# Changing a minibinder against an N-acetyltransferase domain-containing protein

The target was an N-acetyltransferase domain-containing protein from Microbacteriaceae.

Target sequence: MTDQTGDSGQTGDSGPEPTGNTVDVRDNPGEQRFEAWFGGELAGIAFYQLQAGQLTFTHTEVQPGFEGHGIGGALANGALTAARASGAPVVPLCPFIADYIRKHPAFLDLVPGPVQKRLEL

Starting binder: QSERERLALQFVRLLFGYAKDPRKFRLTEELFAERFGFEAEARRIRARFGDPEIRARLRRAARSGDFREFYRALQ

In silico complex, binder last:
């Protein structure tokens, strides 16, 4: 009896299938940034400042040539998941992280209520 | 490069990200300035926006995605 071993074949919603790699999100506290690595290359950076136990996200970049691989979304998800695990409140100043939270409101509880109001989240 | 200089560059990059949304620009500028002690820089930036020629430069740079010109116009 043949077994159905075929992968259910899921391609991401961000475009073509990845070049055999997933996005690896790492915290680099020495540089005060989260990093997204794809194919052994640094593909994205989310800069932060850790102050009074809060993570303030100030600027996010996805490197040219890495569009369509879900880098920004993976970076935001990885950074916010790490913030949740650490218990650090999030202040999402940069537009990319702020917009990601608007699209993914499960992360909204990381943002202090007064900050939610001031940034109109 | 000093920590304050890096943070100053991040401030301008943040504001560039909101350059086409005046309301969020203001809200974000105020909160950054309070959190990191950049109130004097925020006042200087507002004064630059008070000059119609510089404001037009800033808006053109934002529309074209030209961060270097945006940064230069705020100097």
């Amino acid at each position: 009896m043949t077994d159905q071993t075929g992968d259910s074949g899921q391609t991401g919603d961000s475009g073509p299938e990845p070049t055999g790699n997933t996005v690896d999100v790492r915290d680099n506290p020495g540089e005060q940034r989260f990093e997204a690595w794809f194919g052994g290359e640094l593909a994205g950076i989310a800069f932060y400042q850790l102050q009074a136990g809060q993570l303030t996200f100030t600027h996010t970049e996805v490197q040219p040539g890495f569009e369509g691989h879900g880098i920004g979304g993976a970076l935001a998800n990885g950074a916010l998941t790490a913030a949740r695990a650490s218990g650090a409140p999030v202040v999402p100043l940069c537009p990319f992280i702020a917009d990601y939270i608007r699209k993914h409101p499960a992360f909204l509880d990381l943002v202090p209520g007064p900050v939610q109001k001031r940034l109109e989240l | 490069q000093s920590e304050r200089e890096r943070l100053a560059l991040q401030f301008v990059r943040l504001l560039f990200g909101y350059a086409k949304d005046p309301r969020k620009f203001r809200l974000t500028e105020e909160l950054f300035a309070e959190r990191f002690g950049f109130e004097a820089e925020a006042r200087r930036i507002r004064a630059r926006f008070g000059d119609p020629e510089i404001r037009a430069r800033l808006r053109r740079a934002a529309r074209s995605g030209d961060f270097r010109e945006f940064y230069r116009a705020l100097q």

All structures and binding outcomes here are computed predictions, not measurements.

## L27→F

Predicted binding dropped with L27→F. On the binder's second helix, L27 had rested against target E120. The larger ring instead reached target L93, V115, R118 and L119, and new salt bridges formed nearby, but binder T28 lost target L93 while binder L14 and Y18 lost target C94. The ring may have gained its contacts at the expense of its neighbors' fit. The starting design remained the current lead.

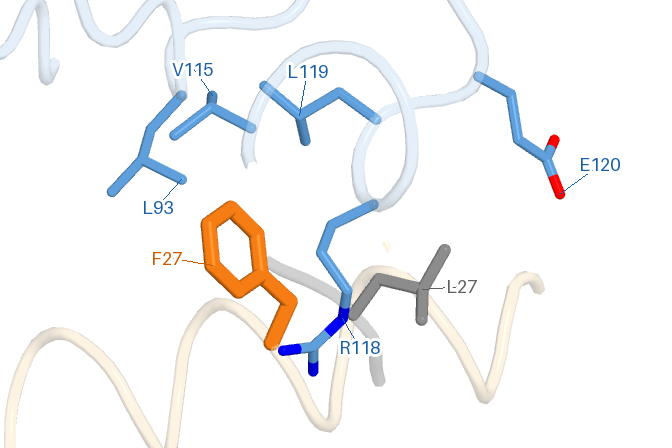
L27→F beside target L93, V115, R118, L119 and E120, with the old side chain gray, the new one orange and target residues blue. In every panel, a dashed line is a polar contact in that particular model; the description keeps to bonds found in a majority of the models.

## L7→Y, L27→F and R35→K

After L7→Y, L27→F and R35→K, the binder was predicted to hold on far more loosely than the current lead. Y7, on its first helix, added a hydrogen bond to target Q49. K35, on its second, kept a hydrogen bond to target Q54 but lost the backbone bond to Q51 and the packing against V91. The losses seen with F27 alone also recurred, and the variant was dropped.

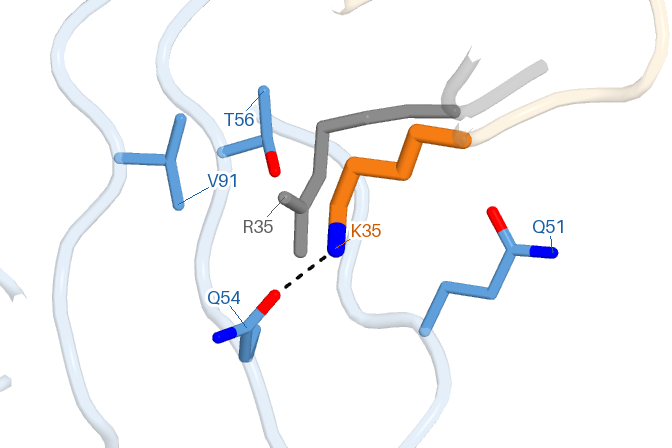
R35→K with target Q51, Q54, T56 and V91.

## Y18→L, F32→Y and F36→I

Modeling suggested that Y18→L, F32→Y and F36→I greatly loosened binding. In the current lead, binder Y18 hydrogen-bonded to the backbone of target L93 and lay against C94 and P95. Binder F32 also met target L93, while binder F36 covered target Q49, Q51 and T56. Leucine cannot supply tyrosine's hydroxyl, and isoleucine lacks a broad, flat ring, but no reliable bound structure emerged to show which change mattered.

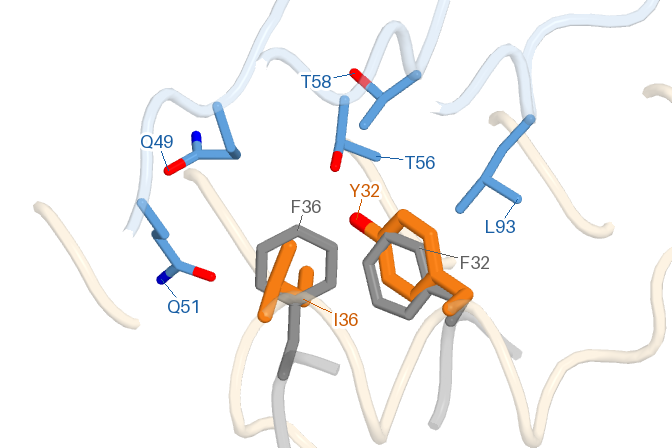
F36→I and F32→Y with target Q49, Q51, T56, T58 and L93.

## T28→V

For this binder, T28→V helped predicted binding. Both residues sat against target L93 from the second helix. Valine has nearly threonine's shape, with a methyl replacing the hydroxyl, so it probably made a better partner for that greasy leucine. Elsewhere, binder L31 gained contact with target V115, and binder L7 lost target Q49. This variant became the current lead.

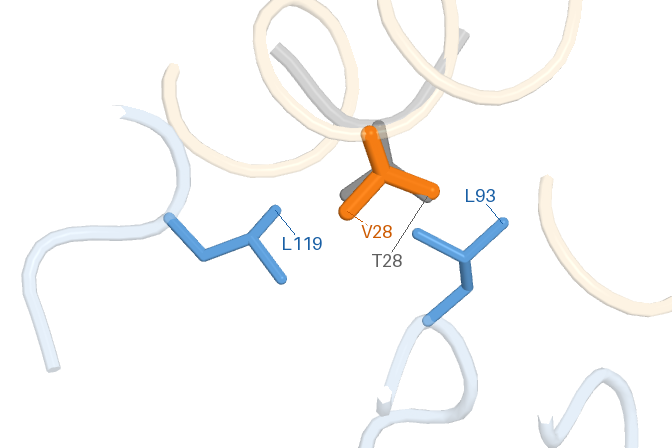
T28→V beside target L93 and L119.

## E3→D, F32→N and F36→M

Computed binding fell sharply with E3→D, F32→N and F36→M, and the binder could not be placed with confidence. In the current lead, E3 on the first helix hydrogen-bonded to target Q49. Aspartate shortened that side chain, while the other changes removed the rings facing target L93 and the strands bearing Q49, Q51 and T56. Lost aromatic packing is a plausible cause, though it was not isolated.

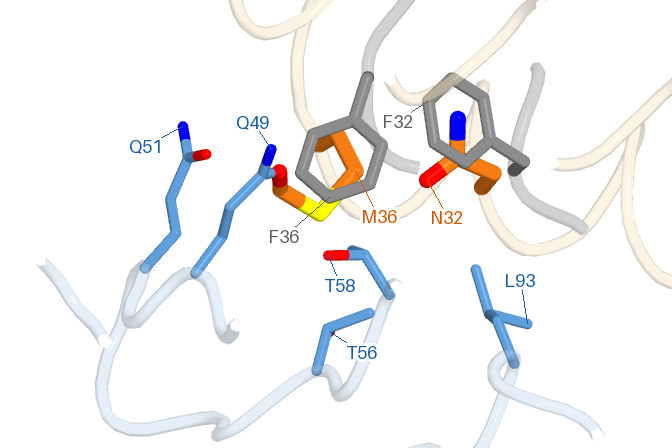
F36→M and F32→N with target Q49, Q51, T56, T58 and L93.

## Q10→L, R13→V and F36→L

After Q10→L, R13→V and F36→L, the expected grip was much weaker than the current lead's. On the binder's first helix, Q10 had leaned on target T58 and R13 on target H59. Shorter, nonpolar side chains may have suited these polar strand residues poorly, and binder F36 lost its ring too. The model gave no dependable arrangement to check this against.

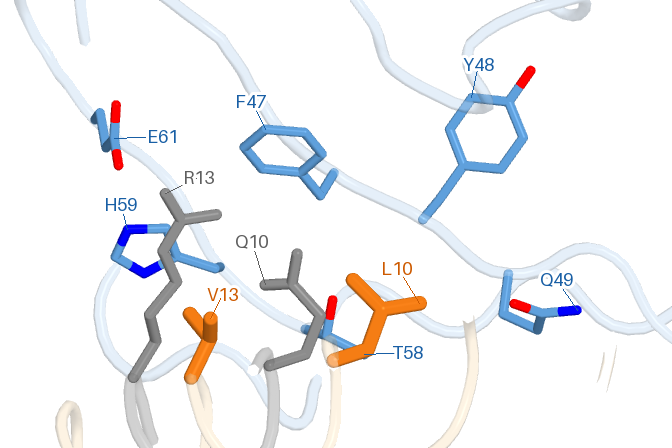
Q10→L and R13→V near target F47, Q49, T58, H59 and E61.

## V28→A

The modeled complex suggested that V28→A loosened binding greatly. Where valine had packed against target L93, alanine only grazed L93 and L119, and binder R35 lost its backbone hydrogen bond to target Q51. Being nonpolar was apparently not enough at binder position 28: the side chain also needed the bulk to reach its partner.

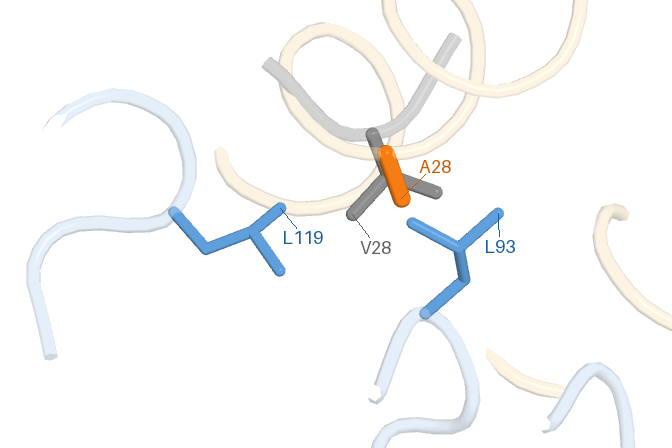
V28→A beside target L93 and L119.

## R23→V, F32→T and R35→K

Together, R23→V, F32→T and R35→K severely hindered predicted binding. All three thinned the second helix's contacts. Binder V23 could not keep the salt bridge to target E120, T32 scarcely reached target L93, and K35 only brushed target Q54. Binder V28 also came away from L93. New first-helix contacts, including a hydrogen bond from R13 to target H59, evidently did not compensate.

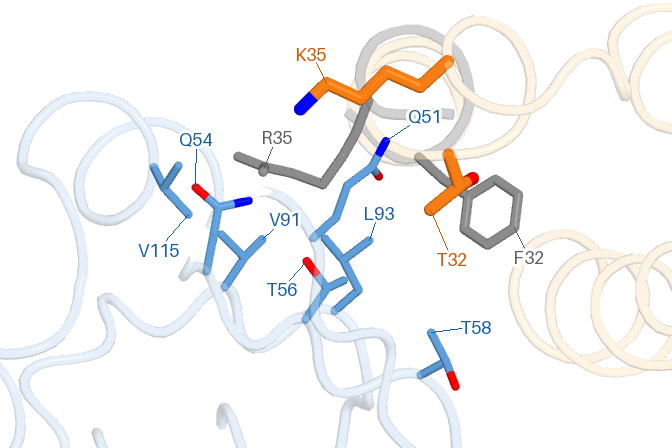
R35→K and F32→T near target Q51, Q54, V91 and L93.

## L31→M

Modeled binding dropped steeply with L31→M. In the middle of the second helix, L31 had nestled among target L93, V115 and L119. Methionine kept those partners and added R118, but binder V28 lost target L93 and binder L27 lost target E120. The longer, more flexible chain may have disturbed the surrounding fit, although the contacts do not fully explain so large a drop.

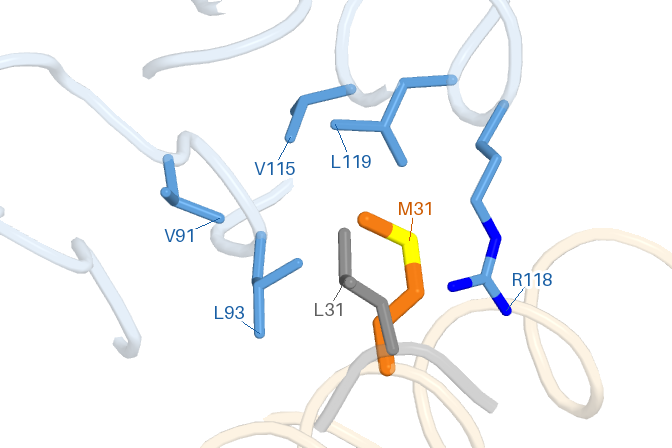
L31→M among target V91, L93, V115, R118 and L119.

## E3→A

After E3→A, the binder was predicted to hold on about as tightly as the current lead. Alanine gave up the hydrogen bond to target Q49, while binder L7 regained contact with Q49 and binder L31 lost target V115. That bond near the binder's tip appeared dispensable, perhaps because water competes well for exposed polar groups. The change was not kept.

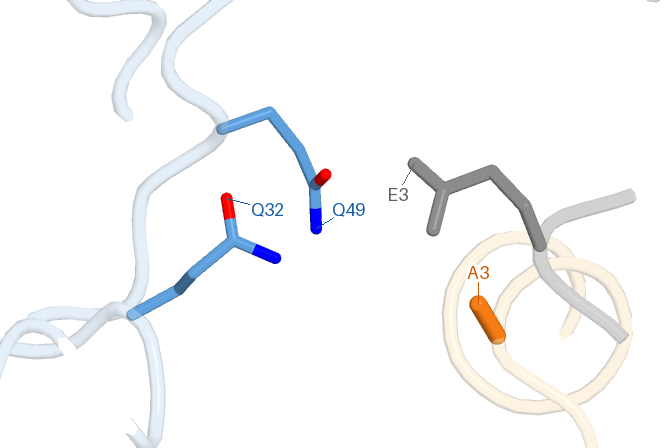
E3→A near target Q32 and Q49.

## L31→R

Modeling indicated that L31→R greatly weakened binding, leaving no trustworthy placement of the binder. The change put a long, charged side chain where leucine had met target L93, V115 and L119. Burying a charge among such nonpolar residues is costly, which likely added to the problem of shape suggested by methionine.

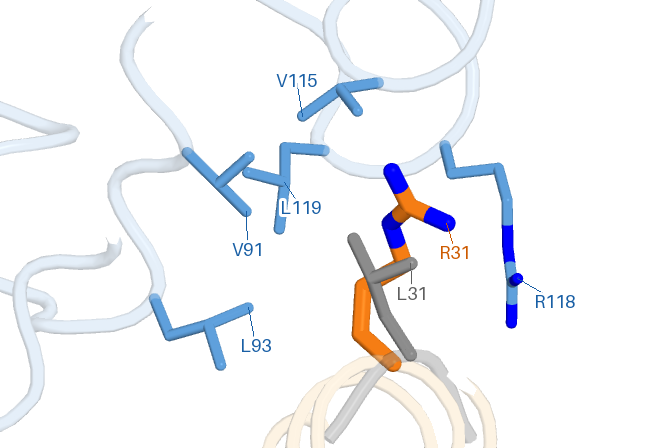
L31→R with target V91, L93, V115, R118 and L119.

## E3→R, E30→Q and F36→H

The combination of E3→R, E30→Q and F36→H strongly hindered computed binding. Binder R3 and H36 hydrogen-bonded to target Q51, and binder Q30 to target R118. However, the smaller, more polar histidine lacked phenylalanine's packing against target Q51 and T56. The binder also shifted, separating its R23 and L27 from target E120 and its V28 from target L93. The added hydrogen bonds seemed a poor trade for the original fit.

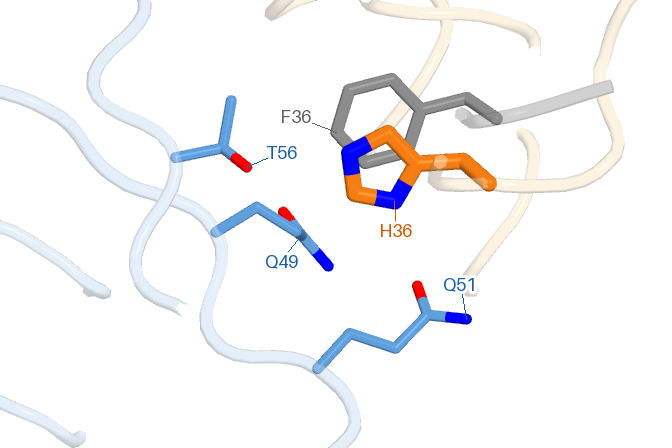
F36→H beside target Q49, Q51 and T56.

## E3→N, Y18→V and V28→M

Predicted binding fell far below the current lead's with E3→N, Y18→V and V28→M. Binder N3 hardly met target Q49. Binder V18 still touched target P95 but could not hydrogen-bond to the L93 backbone. Binder M28 reached target L93 and L119, while its neighbors L27 and L31 lost contacts. Since E3 had seemed dispensable, the missing tyrosine or the longer residue at 28 was the likelier cause.

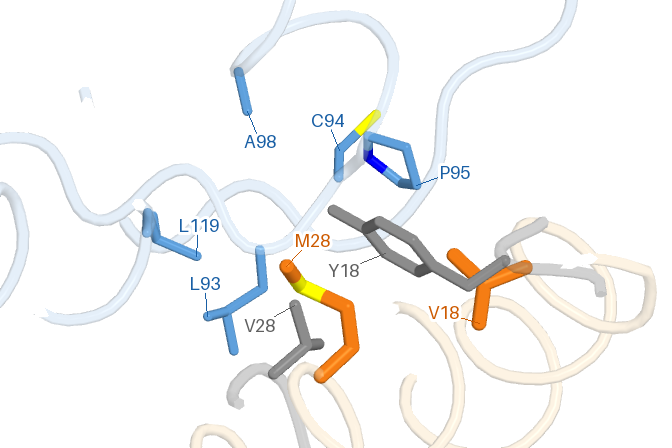
Y18→V and V28→M with target L93, C94, P95, A98 and L119.

## D21→R, R35→L and A40→E

After D21→R, R35→L and A40→E, the modeled binder held on more tightly than the current lead. In the loop between its first two helices, D21 had made no lasting contact. Arginine there formed a salt bridge with target D99, though it also came near the positively charged target R102. Binder L35 kept the backbone hydrogen bond to target Q51 but gave up Q54 and V91. Position 40, on the third helix, had no stable contact before or after.

The new salt bridge is the most visible explanation, but none of these changes was tested alone. All three joined V28 in the current lead.

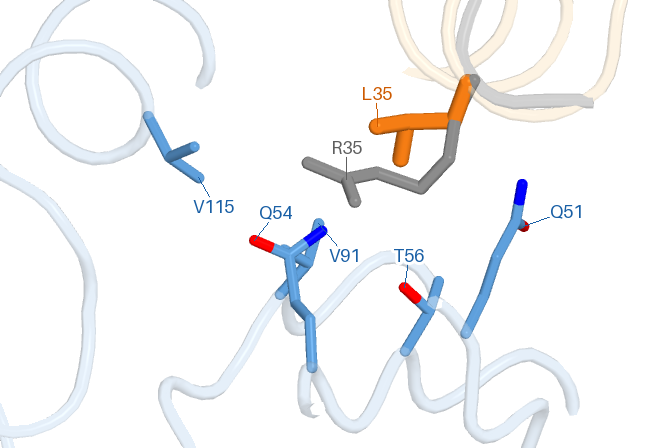
R35→L with target Q51, Q54, T56, V91 and V115.

## R6→N, Y18→L and F32→E

The model suggested that R6→N, Y18→L and F32→E loosened binding drastically, and it found no convincing complex. Binder R6, on the first helix, had only skimmed target E31, Q32 and Q49. The other changes removed the hydroxyl that bonded to the backbone of target L93 and put a charge where a ring had met its side chain. Either could plausibly have undone the interface.

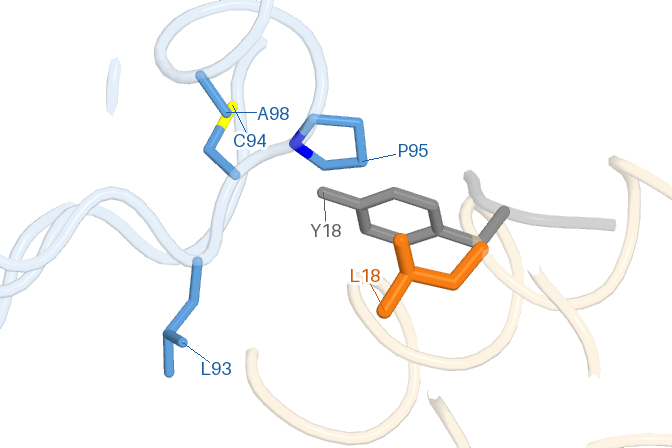
Y18→L with target L93, C94, P95 and A98.

## L27→Y, V28→Q and F32→L

For this binder, L27→Y, V28→Q and F32→L badly hurt predicted binding and left its position uncertain. Binder L27 had touched target E120, while binder V28 and F32 shared target L93. A ring at 27 and a polar residue at 28 echoed earlier, less favorable choices, but their effects could not be separated from the loss of F32. The current lead stood.

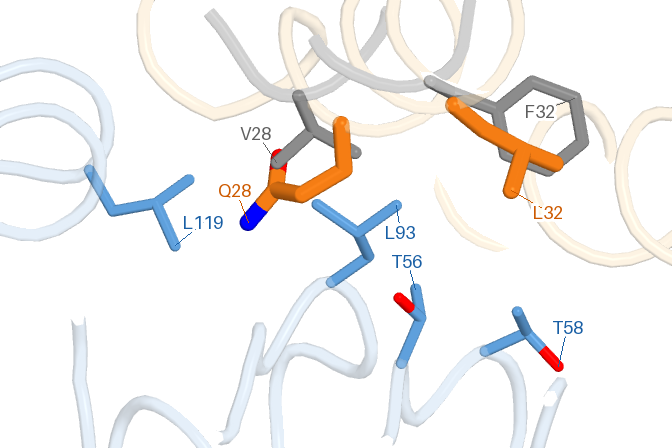
V28→Q and F32→L with target T56, T58, L93 and L119.

## The final design and what the target wants

The best design carried T28→V, D21→R, R35→L and A40→E. It was predicted to bind better than the start, with a confidently modeled interface.

Final sequence: QSERERLALQFVRLLFGYAKRPRKFRLVEELFAELFGFEEEARRIRARFGDPEIRARLRRAARSGDFREFYRALQ

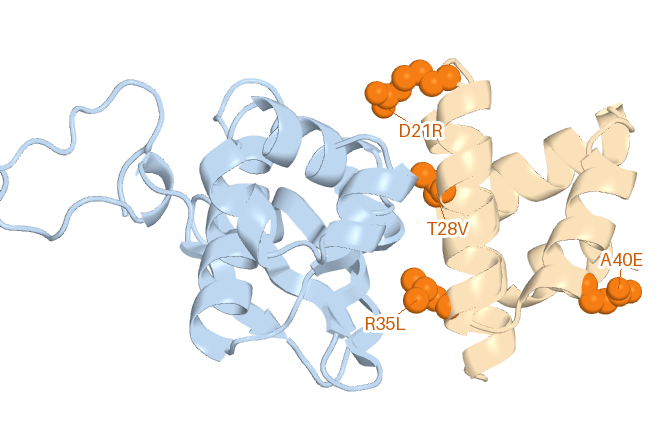
The final complex, with the target pale blue, the binder pale orange and side chains that differ from the start as orange spheres.

The predictions favored a closely fitted nonpolar cluster around target L93, built from binder L14, V28, L31 and F32. Single changes gave the clearest lessons: valine over threonine or alanine at 28, leucine over methionine or arginine at 31, and leucine over phenylalanine at nearby 27. The results also favored keeping binder Y18, with its bond to the target backbone, along with F32 and the F36 ring across target Q49, Q51 and T56, although these were only changed in combinations.

Around that core, the favored design paired binder R21, R23 and E34 with the opposite charges of target D99, E120 and R118. Binder position 3 tolerated alanine. Position 35 accepted leucine with its backbone bond intact, whereas lysine appeared only in much poorer combinations. The predictions argued against putting charge in the core, shrinking its side chains, or adding contacts at the cost of existing packing around target L93.